Reshaping a minibinder against a PadR family regulator

The binder covered a mostly helical surface of a PadR family transcriptional regulator from a Bryobacterales bacterium, where nonpolar side chains lay alongside polar and charged ones. Every structure and every shift in binding described here came from computation, and none was checked by experiment.

Target sequence: MMKRRPLLEYALLGLLAQQPMTGYGLRRIFASTPMGVFSDSPGSIYPALARLERDGLIRATGQPGARAGSRLLAPARPGLAALRRWLGAEITRDDIVRRMGELLLRFAFMDQHLDAASVDRFLGQLAEAASAYVNELRAYVRSAAGPPSSTGRLALEHGIAAYQATAQWARRTRAVWRKSHALDIP

Starting binder, 64 residues in three helices: MEWPFLVAFALTLVVIRFYLKNPGSKDAKKMEAENAQAWKDYKDGKITSDEYFKRYMKIFEKYI

Each candidate was made by swapping binder residues in the template, the best design up to that point.

1. The first swap was p.Thr12Ser, in helix 1, where threonine rested against the target's Thr33. According to the prediction, the variant bound worse than the template. Serine touched the target's Pro34 instead, and the binder's Trp39 lost the target's Ser32 and Thr33. Threonine's methyl group probably helped seat this patch.

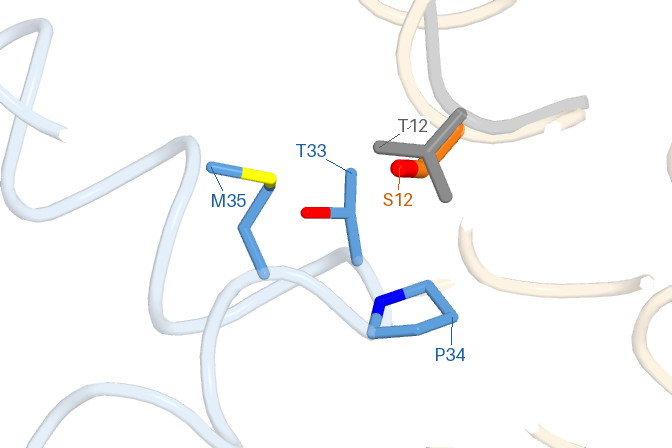
Close-up of p.Thr12Ser near the target's Thr33, Pro34 and Met35, with the old side chain gray, the new one orange and target residues blue. These views use one predicted model apiece and draw its polar contacts as dashes; the text goes by what most predictions agree on, which may be fewer bonds.

2. The candidate p.Leu6Phe/p.Leu20Phe/p.Glu32Thr altered two helices. Leu6 had touched the target's Trp169, Leu20 its Gln19 and Met21, and Glu32 had formed a salt bridge with its Arg28. The target was expected to find this a far looser partner. No reliable binding arrangement emerged, so added bulk and lost charge remained inseparable suspects.

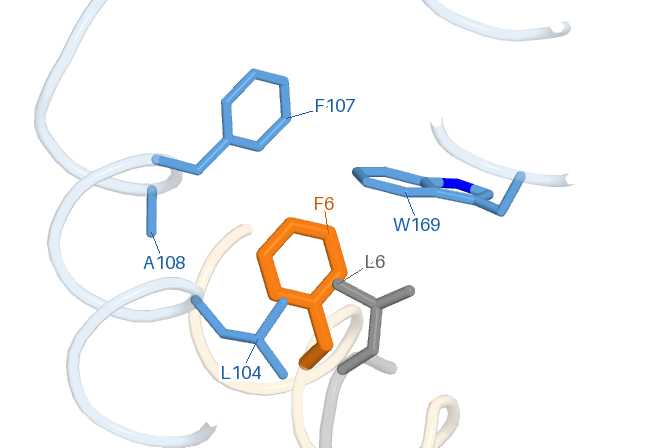
The p.Leu6Phe swap near the target's Leu104, Phe107, Ala108 and Trp169.

3. In helix 3, p.Tyr56Trp replaced a ring that lay against the target's Pro34. When introduced, it greatly impaired predicted binding. The complex could not be modeled with confidence, though the larger indole may have fitted poorly.

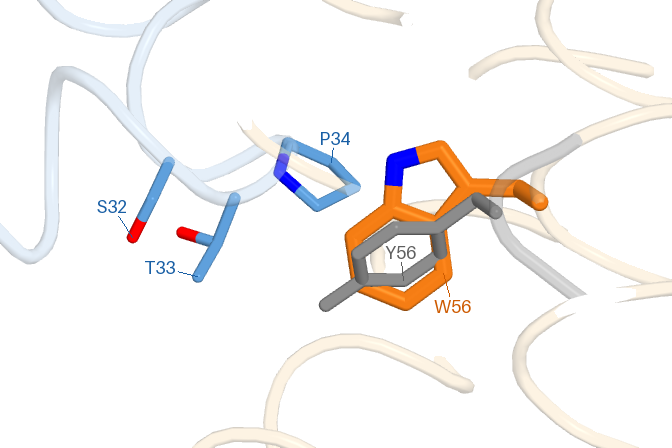
The p.Tyr56Trp swap beside the target's Ser32, Thr33 and Pro34.

4. Next came p.Leu20Gln/p.Ala36Thr/p.Trp39Thr. Leu20 had met the target's Gln19 and Met21, Ala36 its Ser32, and Trp39 most of its stretch from Ala31 to Val37. The modeled complex suggested looser binding. Gln20 kept only the target's Gln19, Thr39 kept only its Ala31, and Thr36 grazed the surface. The binder's Phe9 also lost contacts. Reduced nonpolar packing was a plausible cause, but no single swap could be blamed.

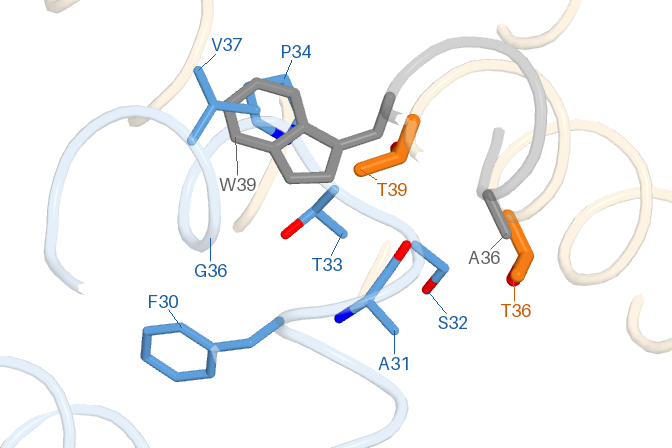
The p.Trp39Thr and p.Ala36Thr swaps along the target's Phe30 to Val37.

5. The swap p.Trp39Leu changed only that broadly contacting tryptophan in helix 2. This candidate outperformed the template in predicted binding and replaced it. Leucine touched just the target's Ala31, but the binder's Lys43 gained hydrogen bonds to the backbone of the target's Gly36 and Ser39. A smaller, still nonpolar side chain apparently let the lysine approach, a reminder that the residue touching the most need not fit best.

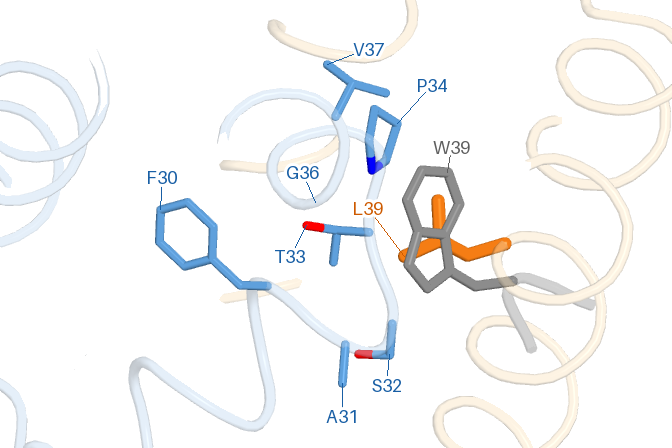
The p.Trp39Leu swap along the target's Phe30 to Val37.

6. With p.Tyr56Phe, the ring against the target's Pro34 lost its hydroxyl. The computed binding verdict was much worse. Phenylalanine still touched that proline, while the binder's Phe9 lost it. The hydroxyl seemed important, although the contacts did not explain so large a drop.

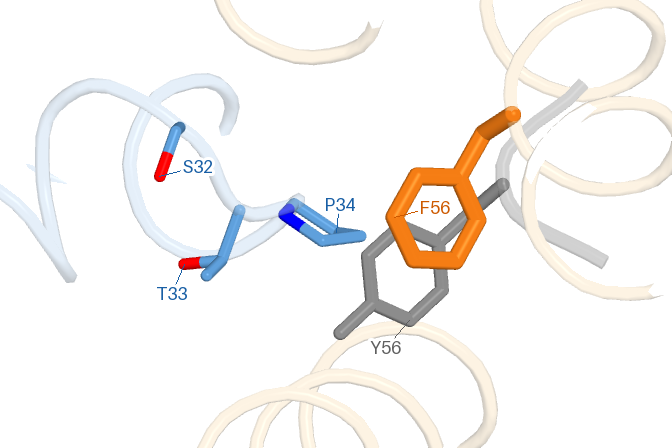
The p.Tyr56Phe swap beside the target's Ser32, Thr33 and Pro34.

7. At the binder's N-terminus, p.Met1Phe replaced a residue with no lasting hold on the target. According to the prediction, the variant bound about as well as the template, which stayed. Phenylalanine found no stable contact either, so its hydrophobic surface probably went unused.

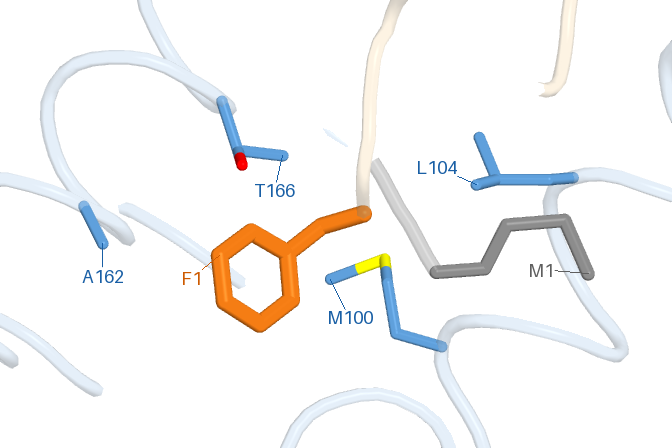
The p.Met1Phe swap near the target's Met100, Leu104, Ala162 and Thr166, with the old binder overlaid on the new pose.

8. Early in helix 1, p.Trp3Pro removed an indole that leaned on the target's Trp169. The target was expected to find this a looser partner. Proline made no persistent contact. The lost aromatic packing, or proline's constraint on the backbone, could have been responsible.

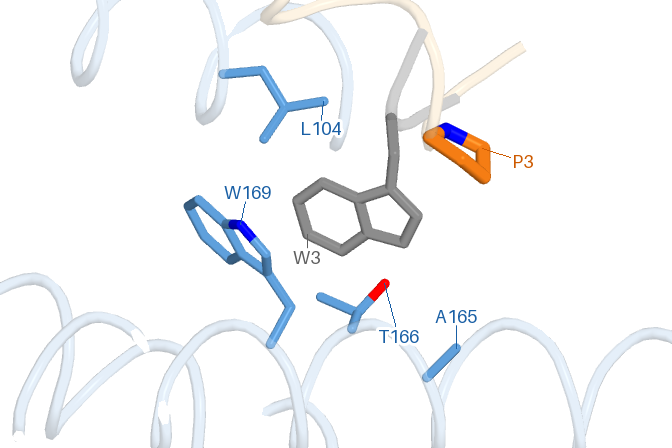
The p.Trp3Pro swap near the target's Leu104, Ala165, Thr166 and Trp169.

9. Further along that helix, p.Ile16Met changed the residue packed against the target's Ile29. Once introduced, it impaired predicted binding, even though methionine kept that contact and also reached the target's Leu15 and Met21. Perhaps a compact, branched side chain fitted more firmly than a flexible one.

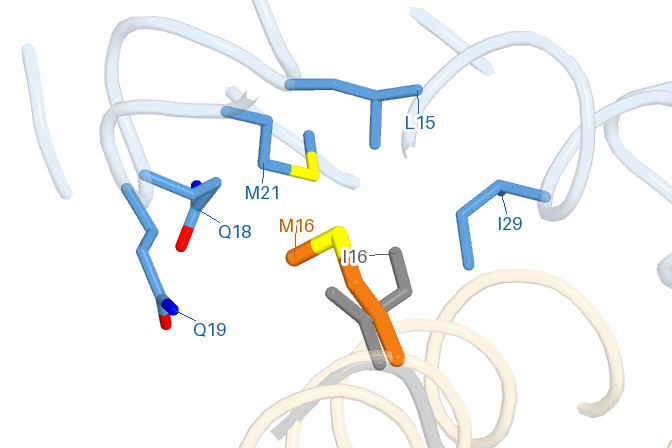
The p.Ile16Met swap among the target's Leu15, Gln18, Gln19, Met21 and Ile29.

10. In the loop after helix 1, p.Pro23Asp replaced a proline that had no regular partner on the target. The modeled complex suggested tighter binding, and this became the template. Aspartate formed a salt bridge with the target's Arg28, and the binder's Tyr56 gained contact with the target's Thr33. A second carboxylate for that arginine, alongside the binder's Glu32, was the likely benefit.

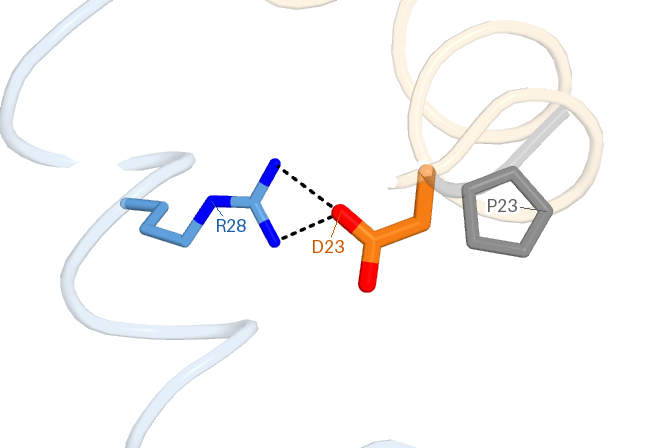
The p.Pro23Asp swap beside the target's Arg28.

11. The candidate p.Phe9Tyr/p.Glu32Asp/p.Leu39Phe made three conservative changes. Phe9 had nestled among the target's Met35, Ala108 and Phe109, Glu32 had paired with its Arg28, and Leu39 had touched its Ala31. It fell far short of the template in predicted binding, and its placement was uncertain. A hydroxyl in a nonpolar site, a shorter acid or renewed bulk at position 39 might each have contributed.

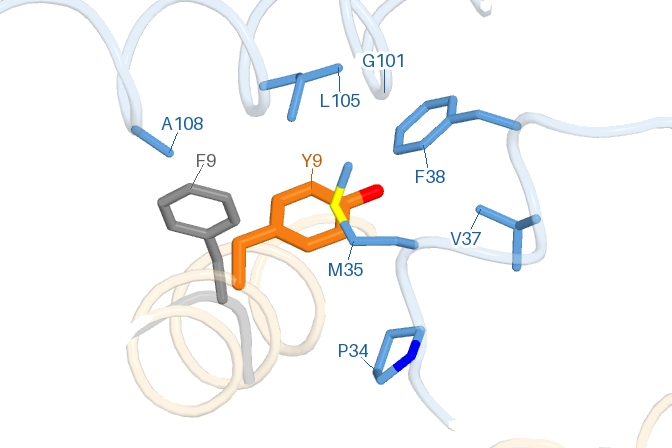
The p.Phe9Tyr swap near the target's Pro34, Met35, Phe38, Leu105 and Ala108.

12. In helix 1, p.Phe5Val shrank a side chain touching the target's Phe38 and Leu104. The computed verdict was roughly steady, and the template was kept. Valine held only the target's Leu104, which the binder's Phe9 now reached too, possibly making up for the missing ring.

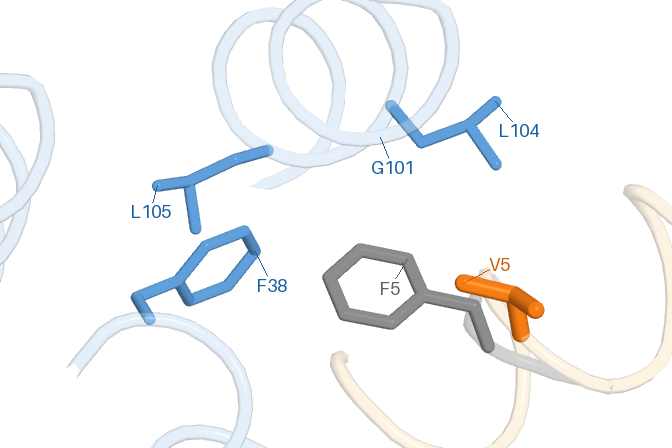
The p.Phe5Val swap among the target's Phe38, Gly101, Leu104 and Leu105.

13. Then came p.Ala36Met/p.Leu39Gln/p.Tyr56Leu, at residues that had touched the target's Ser32, its Ala31, and its Thr33 and Pro34, respectively. According to the prediction, the variant bound far worse, and it settled into no trustworthy pose. Losing the tyrosine might have sufficed, given the earlier swaps there, but its share was not isolated.

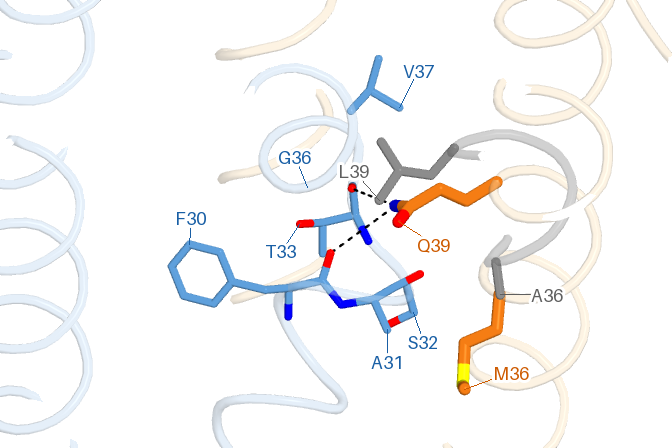
The p.Leu39Gln and p.Ala36Met swaps near the target's Ala31, Ser32 and Thr33.

14. In p.Asp23Phe/p.Asn35Ser/p.Tyr42Phe, the outgoing aspartate had paired with the target's Arg28, the asparagine had touched its Ser32, and the tyrosine had brushed its Val37. The target was expected to find this a looser partner. Ser35 and Phe42 kept similar contacts, whereas Phe23 only skimmed the arginine. The missing salt bridge was the likeliest cause, though contacts along helix 1 shifted too.

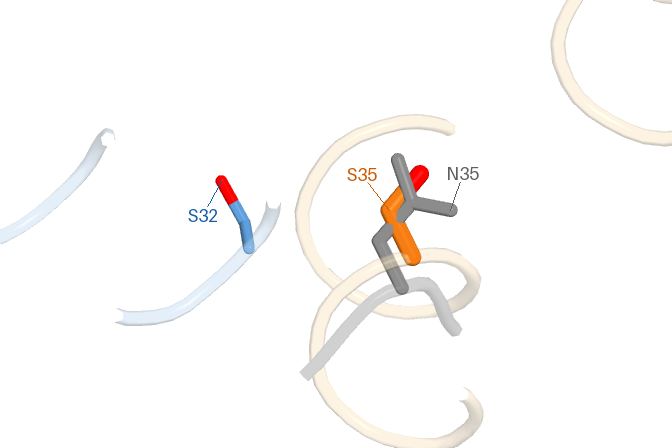
The p.Asn35Ser swap beside the target's Ser32.

15. The candidate p.Glu2Asp/p.Leu13Met/p.Leu20Glu spanned helix 1. Glu2 had lain against the target's Met100 and Leu104, Leu13 had grazed its Leu15 and Gln18, and Leu20 had touched its Gln19. Together the swaps improved predicted binding and were carried forward. Asp2 hydrogen-bonded to the target's Thr166, Met13 packed against its Leu15, and Glu20 hydrogen-bonded to its Gln19. Polar partners at both ends and a longer nonpolar reach between them plausibly helped, but none earned separate credit.

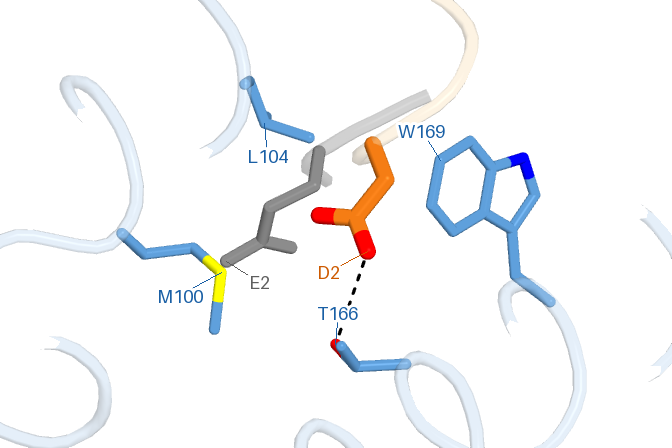
The p.Glu2Asp swap near the target's Met100, Leu104, Thr166 and Trp169.

16. With p.Tyr56Gln, a polar amide replaced the ring lying on the target's Thr33 and Pro34. The modeled complex suggested much looser binding. Glutamine retained only the proline, and several helix 1 contacts disappeared. Since phenylalanine and tryptophan had also fared badly, the position seemed to need tyrosine's particular combination of shape and hydroxyl.

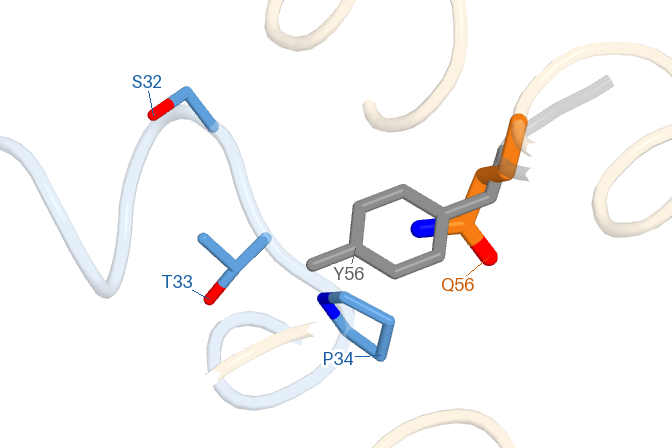
The p.Tyr56Gln swap beside the target's Ser32, Thr33 and Pro34.

17. The swap p.Val15Tyr enlarged a helix 1 residue that only brushed the target's Thr33. This candidate greatly underperformed the template in predicted binding. The ring did pack on that threonine, but the binder's Tyr19 moved its hydrogen bond from the target's Ser32 to Arg28, and the binder's Glu20 lost its bond to the target's Gln19. The added bulk probably disturbed its neighbors.

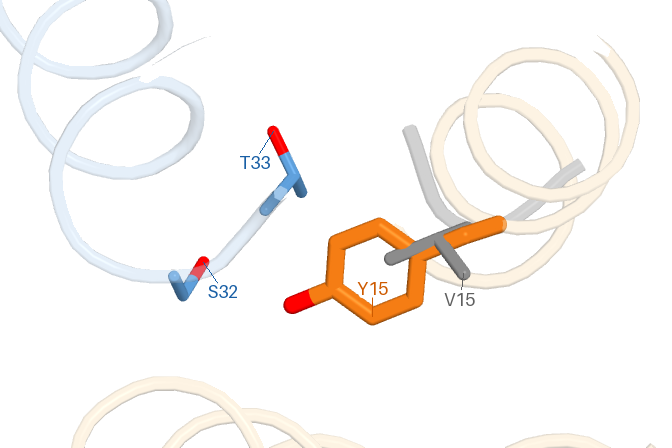
The p.Val15Tyr swap beside the target's Ser32 and Thr33.

The best design was candidate 15, carrying p.Glu2Asp/p.Leu13Met/p.Leu20Glu/p.Pro23Asp/p.Trp39Leu. It was predicted to bind far better than the starting binder, with a confidently modeled interface.

Final sequence: MDWPFLVAFALTMVVIRFYEKNDGSKDAKKMEAENAQALKDYKDGKITSDEYFKRYMKIFEKYI

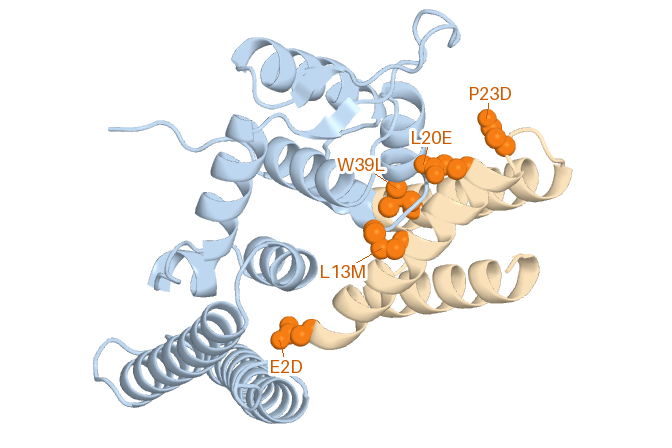
The whole final complex, with the target pale blue, the binder pale orange and side chains that differ from the start as orange spheres.

For this target, the predictions favored a nonpolar face on helix 1. The binder's Phe5, Leu6 and Phe9 covered the patch around the target's Leu104 to Phe109, with valine tolerated at position 5. Branched Thr12 and Ile16 suited the target's Thr33 and Ile29, and tyrosine at binder position 56 beat every alternative tried against the target's Pro34.

Around that core, the predictions favored acids at binder positions 23 and 32 for the target's Arg28, and a medium-sized leucine at 39, with Lys43 reaching the target's backbone. The binder's Asp2, Met13 and Glu20 were favored as a set. The models argued against replacing the binder's Tyr56, putting proline at position 3, crowding position 15 with a large ring, or assuming that a side chain that touched more of the target would bind it better.